The target is an N-acetyltransferase from Eubacteriales, or possibly one domain of it: MIRELRKADINQVADIWLDTNIKAHYFIPAQYWKSNLELVKELLLQATVYVYEDNQKIQGFIGLNGEYIEGIFVSEAMQSQGIGKILLNYVKNTRSKLILNVYQKNTPAISFYQREGFEIQYSGLDEATGEKDYRMAWQQK

The starting design is an 89-residue minibinder: QLLDLDDDDEVLEFAAFIVRLLRRLGFSLSRSSSSSSGVVIISSSSDDDDGPDASYRVSYRGRSRTFTGRLFRRLLRKFRKWKAEKRRQ

In silico complex, binder last:
């Protein structure tokens, strides 16, 4: 079931963030992610976060800043079970528009967002990282 | 004293560091309503910037994000550590 993040949840949510990034970025030492864990906990407590909880265990979450999606994170054990779609549909119910940026190299994320009704608005260069990205948007009809 | 950053180049470098760090961690600065100019760091609290309730708005290339004083000081510590490491390399 989906609910707002509570302070007591922060360790479970941060662990999902940590595990996801370590596994997706095998070419980066795990210590990079671990050394930023406390910063991420503080960032998550300041953000708008909804969690997917099943049997008192958090399986995924979505982070937002207003209309901007910062990310959707799902535990590896629960991936491919539609949790990302469930989280996204939940936030769609309270917003008329959602926007995000996604790196052009992240084809799985682009495909997911396109299936969920997002459209590419324009492409550009993320000057902070030097990577090409897309701005994608969804608007309630 | 909020920041001991009197150097416009260091302020720019700090803002770029924040953006780069947040992006790699899965966070971003939200779009500012109208900011096409450089970097701005503004305390939004009272004249006493050392309070626990202080907040800081960082604007960079049309994007901004507000941080609590605790979070802002943690970011500043990471930046200073990162700079010290770069100077040794």
């Amino acid at each position: 079931m989906i609910r707002e993040l509570r302070k007591a949840d922060i360790n479970q949510v941060a662990d999902i963030w940590l595990d996801t990034n370590i596994k997706a970025h095998y070419f980066i030492p795990a210590q990079y992610w671990k050394s930023n864990l406390e910063l991420v906990k503080e960032l998550l407590l300041q953000a708008t976060v909804y969690v997917y909880e099943d049997n008192q265990k958090i399986q995924g979450f979505i982070g937002l800043n207003g209309e901007y999606i910062e990310g959707i994170f799902v535990s590896e054990a629960m991936q491919s079970q539609g949790i990302g779609k469930i989280l996204l549909n939940y936030v769609k119910n309270t917003r008329s528009k959602l926007i995000l940026n996604v790196y052009q190299k992240n084809t799985p994320a682009i495909s997911f967002y396109q299936r969920e009704g997002f459209e590419i608005q324009y492409s550009g260069l993320d000057e902070a990282t030097g990577e090409k990205d897309y701005r994608m948007a969804w608007q309630q009809k | 004293q909020l920041l001991d950053l009197d150097d416009d180049d260091e302020v720019l470098e700090f803002a770029a560091f924040i953006v780069r760090l947040l992006r790699r961690l899965g966070f971003s600065l939200s779009r500012s309503s109208s900011s096409s100019s450089g970097v701005v760091i503004i305390s939004s609290s009272s004249d006493d910037d050392d309070g626990p309730d202080a907040s800081y708005r960082v604007s960079y290339r049309g994007r901004s994000r507000t941080f609590t004083g605790r979070l802002f000081r943690r970011l500043l510590r990471k930046f200073r550590k990162w700079k010290a490491e770069k100077r040794r390399q």

The site has a largely hydrophobic part, formed by the target's helical residues W17, W33, L39, V40, L43 and L44, and a polar stretch of strands and loops bearing E70, D126, E127 and R135. The binder meets it with two helices, a strand and connecting loops. All structures and binding changes described here come from computation, and none has been checked by experiment. Each mutant is built on the current lead, the best design so far, and compared with it.

## Mutant 1

Together, S28E, R31S and F67Y are predicted to impair binding. The binder's loop residue S28 had a backbone hydrogen bond to the target's E70, R31 lay near the target's R135, and strand residue F67 only grazed the site. The mutant cannot be placed reliably, so repulsion between the new glutamate and E70 is only a possibility. The starting design remains the lead.

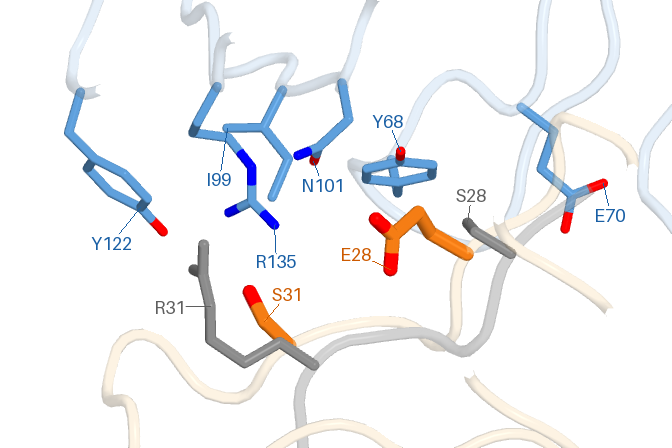
S28E and R31S near the target's Y68, E70 and R135, with old side chains gray, new ones orange and target residues blue. Only one of the repeated predictions is pictured each time, with dashes for its possible hydrogen bonds; the text goes by what most predictions agree on, which may be fewer bonds.

## Mutant 2

With R24E, R31E and I42T, predicted affinity increases. In the binder's loop, E31 turns a like-charge encounter with the target's R135 into a salt bridge. On the first helix, E24 hydrogen-bonds to the target's Y32, which arginine only brushed. Strand position 42 makes no lasting contact either way. The charge reversal at 31 is a plausible cause, though it is not isolated. All three mutations are carried forward.

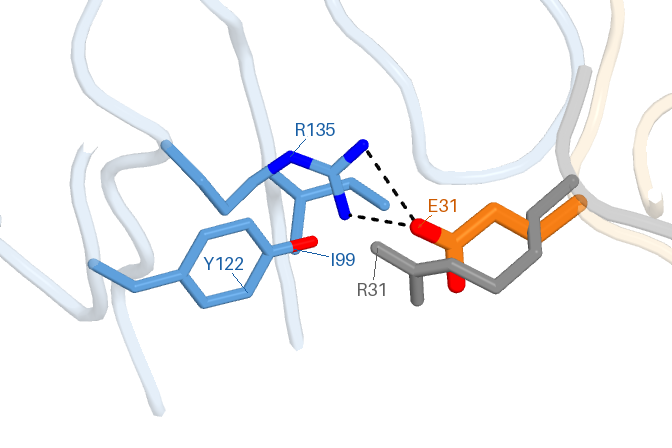
R31E with the target's I99, Y122 and R135.

## Mutant 3

Y60H with L71N is predicted to be severely damaging. L71, on the binder's second helix, rested against the target's E42, L43 and Q46. Asparagine hydrogen-bonds to E42 and touches L39 but leaves L43 and Q46, while strand position 60 loses its faint contact with the target's E127. A new hydrogen bond probably cannot repay the lost nonpolar surface. The lead is unchanged.

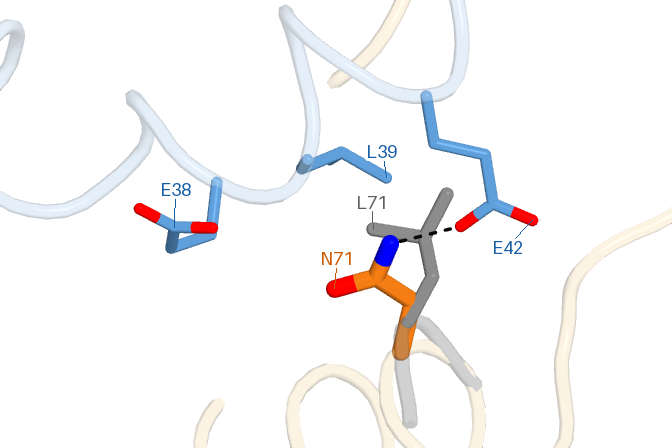
L71N by the target's E38, L39 and E42, with the old binder superimposed on the new pose.

## Mutant 4

S30P is predicted to be tolerated, leaving binding about the same. The binder's loop exchanges a hydrogen bond to the target's N65 for proline contacts with N65 and Y68. Neighboring S28 loses its backbone bond to the target's E70 but gains a bond to Y68. These exchanges appear to cancel, and the lead keeps serine.

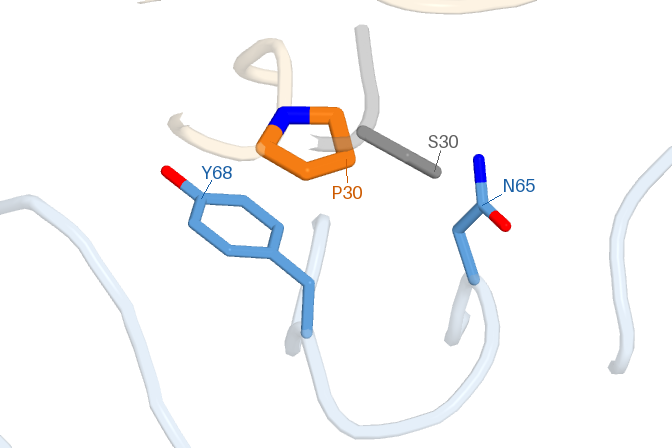
S30P beside the target's N65 and Y68.

## Mutant 5

The calculation strongly disfavors R65E with L71Q, and the pair is set aside. The binder's strand residue R65 formed a salt bridge with the target's E70, and L71 covered the target's L43. No dependable pose emerges, but placing acid against acid and making a hydrophobic contact polar could each be costly.

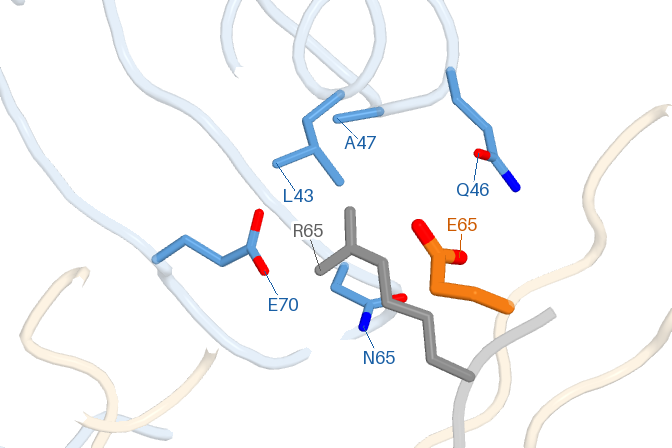
R65E near the target's Q46, N65 and E70, with the mutant overlaid on the earlier design's pose.

## Mutant 6

L21I, E31Q and F67V lower predicted affinity. On the binder's first helix, isoleucine only skims the target's L39, which leucine contacted fully. Q31 lies against the target's Y122 but lacks the charge for a salt bridge with R135, and position 67 stays marginal. Lost packing and lost charge pairing may both contribute. None of the three is kept.

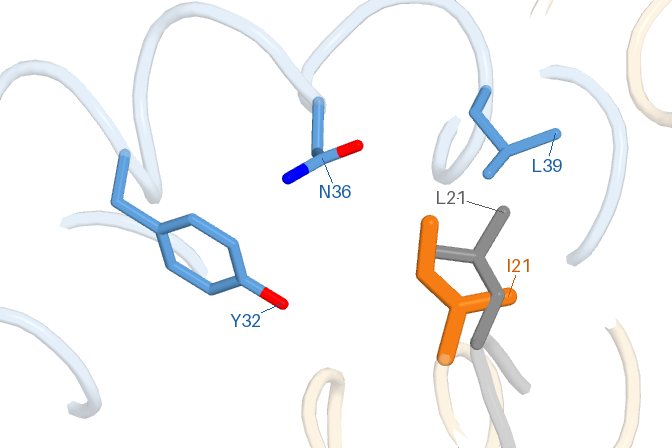
L21I with the target's Y32, N36 and L39.

## Mutant 7

S28L alone is predicted to impair binding, so the lead stands. The binder's serine touched the target's Y68 and hydrogen-bonded to N65 and E70, largely through its backbone. Leucine gives these up for contact with the target's N101. A small polar residue seems to let the loop settle against the target's strand in a way that a bulky one does not.

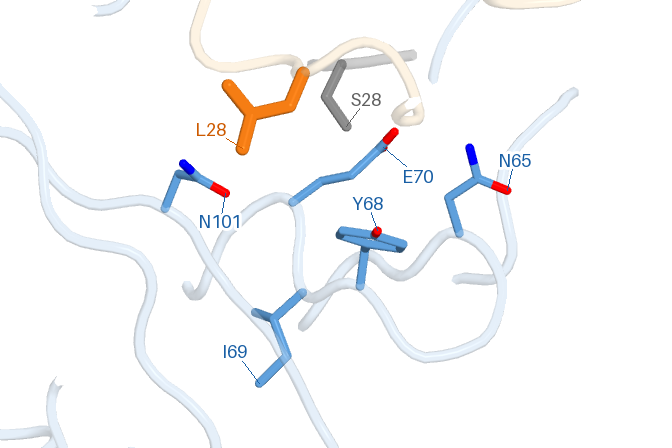
S28L among the target's N65, Y68, E70 and N101.

## Mutant 8

Y60F with R74M is predicted to be advantageous. Without its hydroxyl, the binder's residue 60 rests on the target's A128, where tyrosine had only grazed E127. On the second helix, methionine keeps arginine's contacts with the target's E38 and L39 and adds E42. Arginine had no salt bridge here in the lead, so an uncharged, flexible chain may fit at little cost. The pair shares the credit and enters the lead.

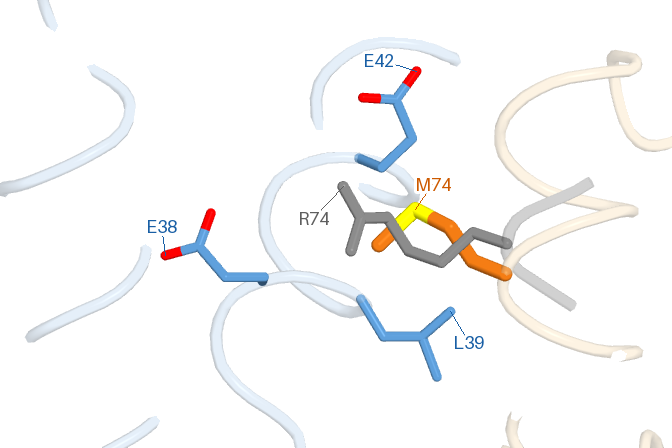
R74M against the target's E38, L39 and E42.

## Mutant 9

Predicted affinity decreases with S30P, E31R and S37G, which are not retained. The binder's R31 finds the target's D133 and the backbone of L125, but abandons glutamate's bonds to Y122 and R135. P30 preserves contact with the target's Y68, and loop position 37 stays off the interface. Since S30P was tolerated in an earlier lead, the charge reversal is the likeliest cause.

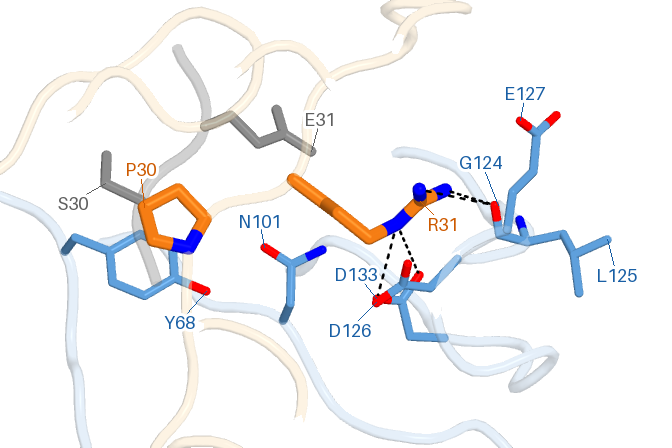
E31R and S30P near the target's Y68, L125 and D133.

## Mutant 10

R20K with F27I is predicted to weaken binding. The binder's F27 reached from its loop into a hydrophobic pocket made of the target's W17, V40, L43, L44 and F73. Isoleucine contacts E70 instead, suggesting that hydrophobicity without the ring's size and shape is insufficient. On the first helix, K20 also loosens arginine's contact with the target's A128. The lead stays as it is.

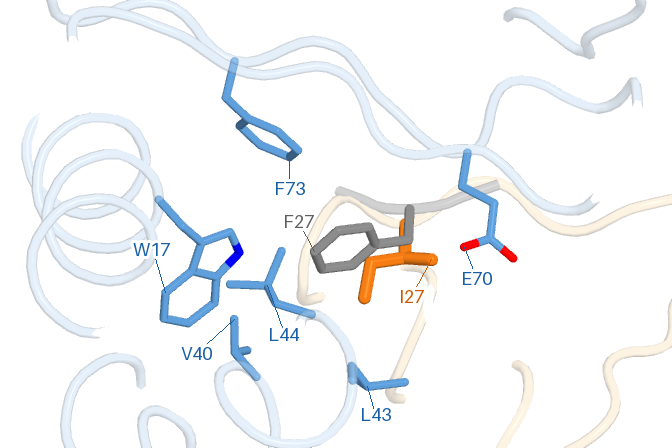
F27I with the target's W17, V40, L43, L44, E70 and F73.

## Mutant 11

V19F is predicted to improve binding and joins the lead. Its own contacts do not explain why, since this first-helix residue now touches the target's A128 less than valine did. Elsewhere, the binder's R23 gains a salt bridge to the target's D133 while losing a hydrogen bond to Y103, S28 bonds to the backbone of N101, and E31 settles against Y122. The benefit may be indirect.

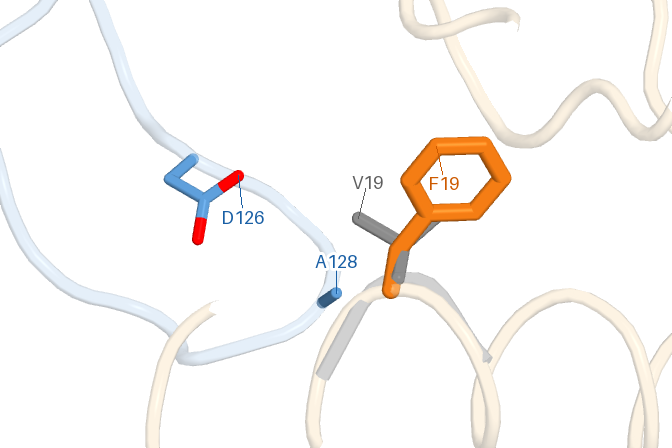
V19F near the target's D126 and A128.

## Mutant 12

The combination S28P, S30P and T66V is disfavored by the calculation and dropped. The binder's S28 hydrogen-bonded to the target's Y68 and to the backbones of E70 and N101. Proline, which has neither a hydroxyl nor a backbone NH, merely leans on E70. P30 still meets the target's Y68, and strand residue V66 gains a backbone bond to Q46, so suspicion falls mainly on position 28.

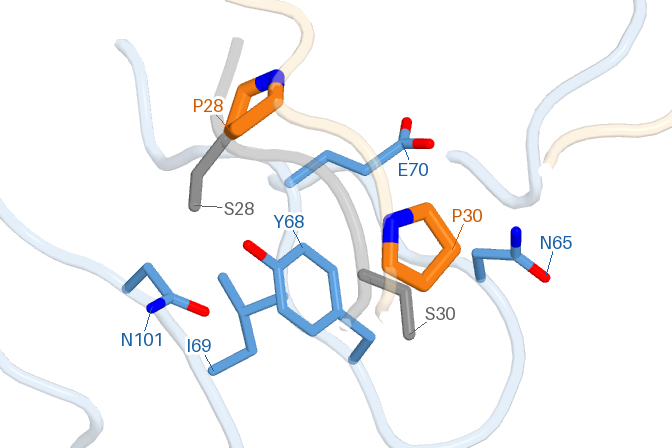
S28P and S30P beside the target's N65, Y68, E70 and N101.

## Mutant 13

Predicted affinity falls sharply with S28P, R63Y and K78N. P28 again loses serine's hydrogen bonds. On the binder's strand, tyrosine cannot replace R63's salt bridges to the target's D126 and D133. On the second helix, the shorter N78 loses lysine's bonds to the target's N36 and S35 backbone. Separate polar attachments fail together, and their shares are unknown. The lead holds.

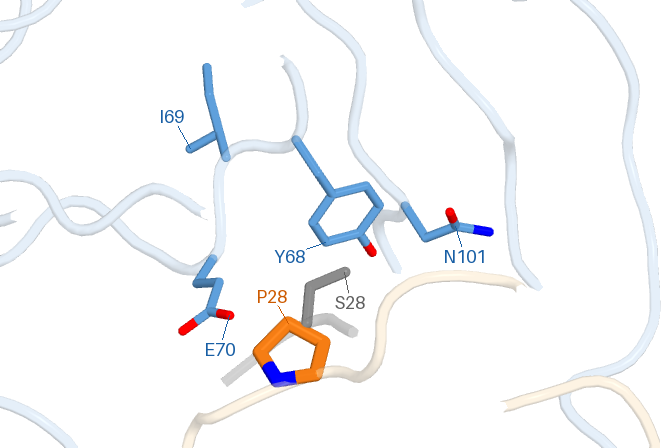
S28P with the target's Y68, I69, E70 and N101.

## Mutant 14

F27R by itself is predicted to be severely damaging and is not adopted. It replaces the binder's ring in the target's pocket around W17 and F73 with a charged side chain. The model yields no trustworthy arrangement of the complex, plausibly because this nonpolar hollow offers little to compensate a buried charge.

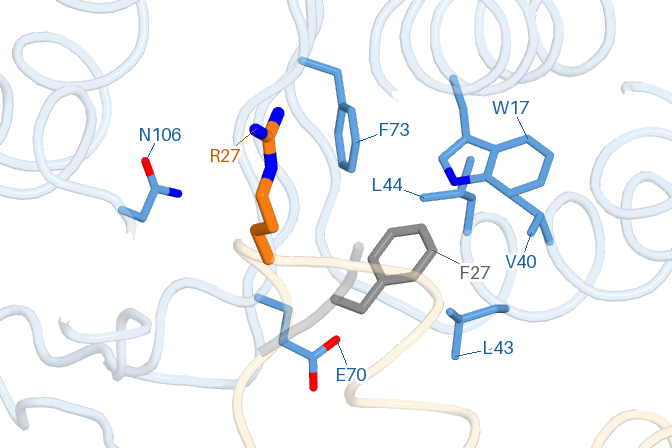
F27R amid the target's W17, V40, L43, L44 and F73, with the mutant overlaid on the earlier design's pose.

## Mutant 15

L21D, L29F and R70V are together predicted to impair binding. The binder's loop loses the backbone bond from L29 to the target's Y68, and phenylalanine only brushes N65. On the second helix, V70 still touches the target's E42 but cannot form arginine's salt bridge. Position 21 is peripheral before and after. Either lost bond could matter, and the lead is retained.

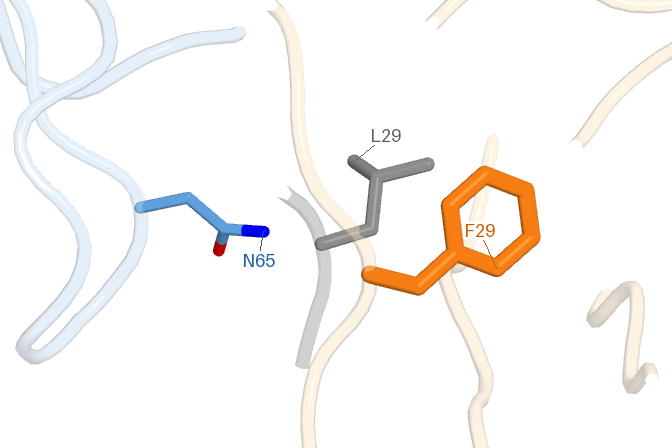
L29F near the target's N65, with the old binder superimposed on the new pose.

## Mutant 16

S28P with E31R brings a large decrease in predicted affinity. The binder's P28 hardly reaches the target's Y68 and E70. R31 makes backbone-mediated bonds with the target's L125 and R135, but forfeits glutamate's salt bridge and its bonds to N101 and Y122. The loop appears to lose its hold at both positions, and neither mutation is kept.

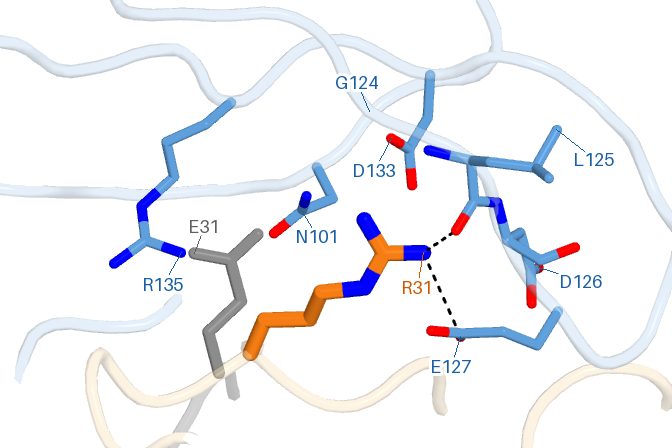
E31R among the target's N101, L125, D133 and R135.

## Mutant 17

The calculation disfavors S28P with R63K, leaving the lead in place. Proline again sheds serine's bonds. The binder's K63 keeps its positive charge yet makes no stable contact, whereas arginine engaged the target's N101, D126 and D133. Arginine's reach and broad guanidinium group may be needed, although the accompanying proline prevents a firm conclusion.

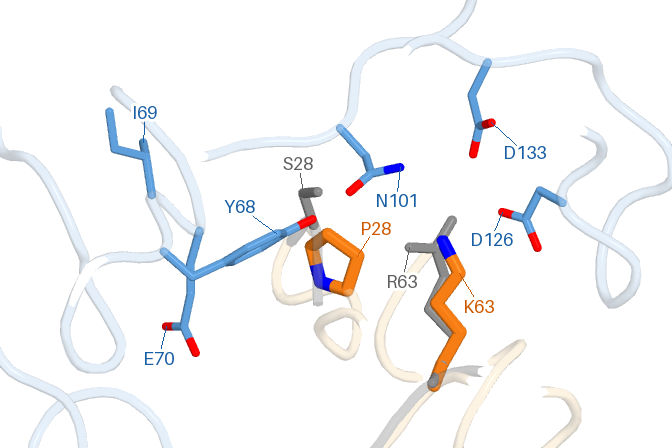
S28P and R63K with the target's Y68, E70, N101, D126 and D133.

## Mutant 18

L25T is predicted to impair binding greatly and is not carried forward. At this position on the binder's first helix, threonine keeps the backbone bond to the target's W17 and touches V40, but loses leucine's contacts with Y32 and W33. The binder's F27 also slips away from the target's W17 and F73. Leucine probably both fills this aromatic corner and helps seat the nearby ring.

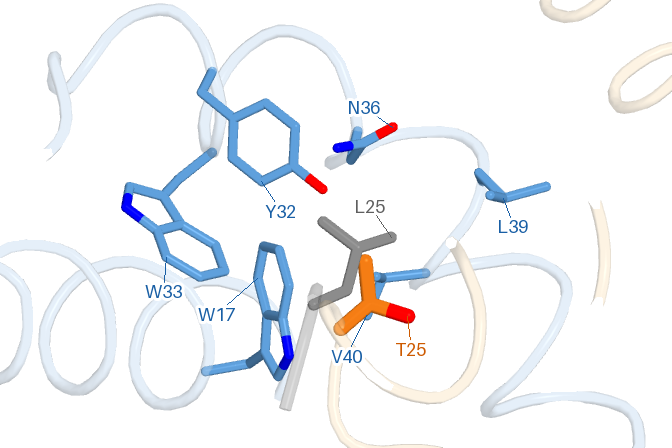
L25T among the target's W17, Y32, W33, N36 and V40.

## What the target wants

The best design is mutant 11, which carries V19F, R24E, R31E, I42T, Y60F and R74M and is predicted to bind far better than the start, with a confidently modelled interface: QLLDLDDDDEVLEFAAFIFRLLRELGFSLSESSSSSSGVVITSSSSDDDDGPDASYRVSFRGRSRTFTGRLFRMLLRKFRKWKAEKRRQ

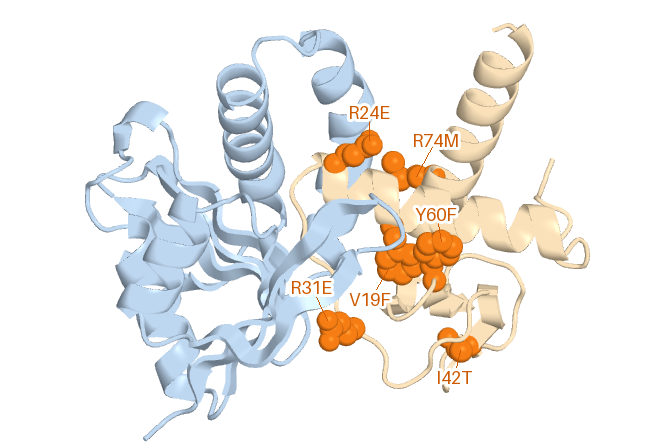
The final complex, with the target pale blue, the binder pale orange and side chains that differ from the start as orange spheres.

The predictions favor a hydrophobic center on the binder: phenylalanine at 27 for the target's pocket around W17 and F73, leucine at 25 against Y32 and W33, and leucine at 71 over L43. Smaller or polar replacements fare poorly, with the clearest evidence at 25 and 27, where single mutations were tested.

Around that center, they favor closely matched polar groups. Binder position 28 suits serine, which lets the loop hydrogen-bond to the target's strands, and 31 suits glutamate, facing the target's R135. Binder arginines at 23 and 63 pair with the target's D126 and D133, R65 with E70, and R70 with E42, while K78 reaches N36. Support for these basic residues comes from modelled contacts or combined mutations. The binder's F19 is favored, apparently indirectly, and E24, F60 and M74 belong to favorable combinations. Position 30 tolerates proline.

The calculations argue against charge at binder position 27, threonine at 25, an amide at 71, bulk or proline at 28, and removal or reversal of the negative charge at 31.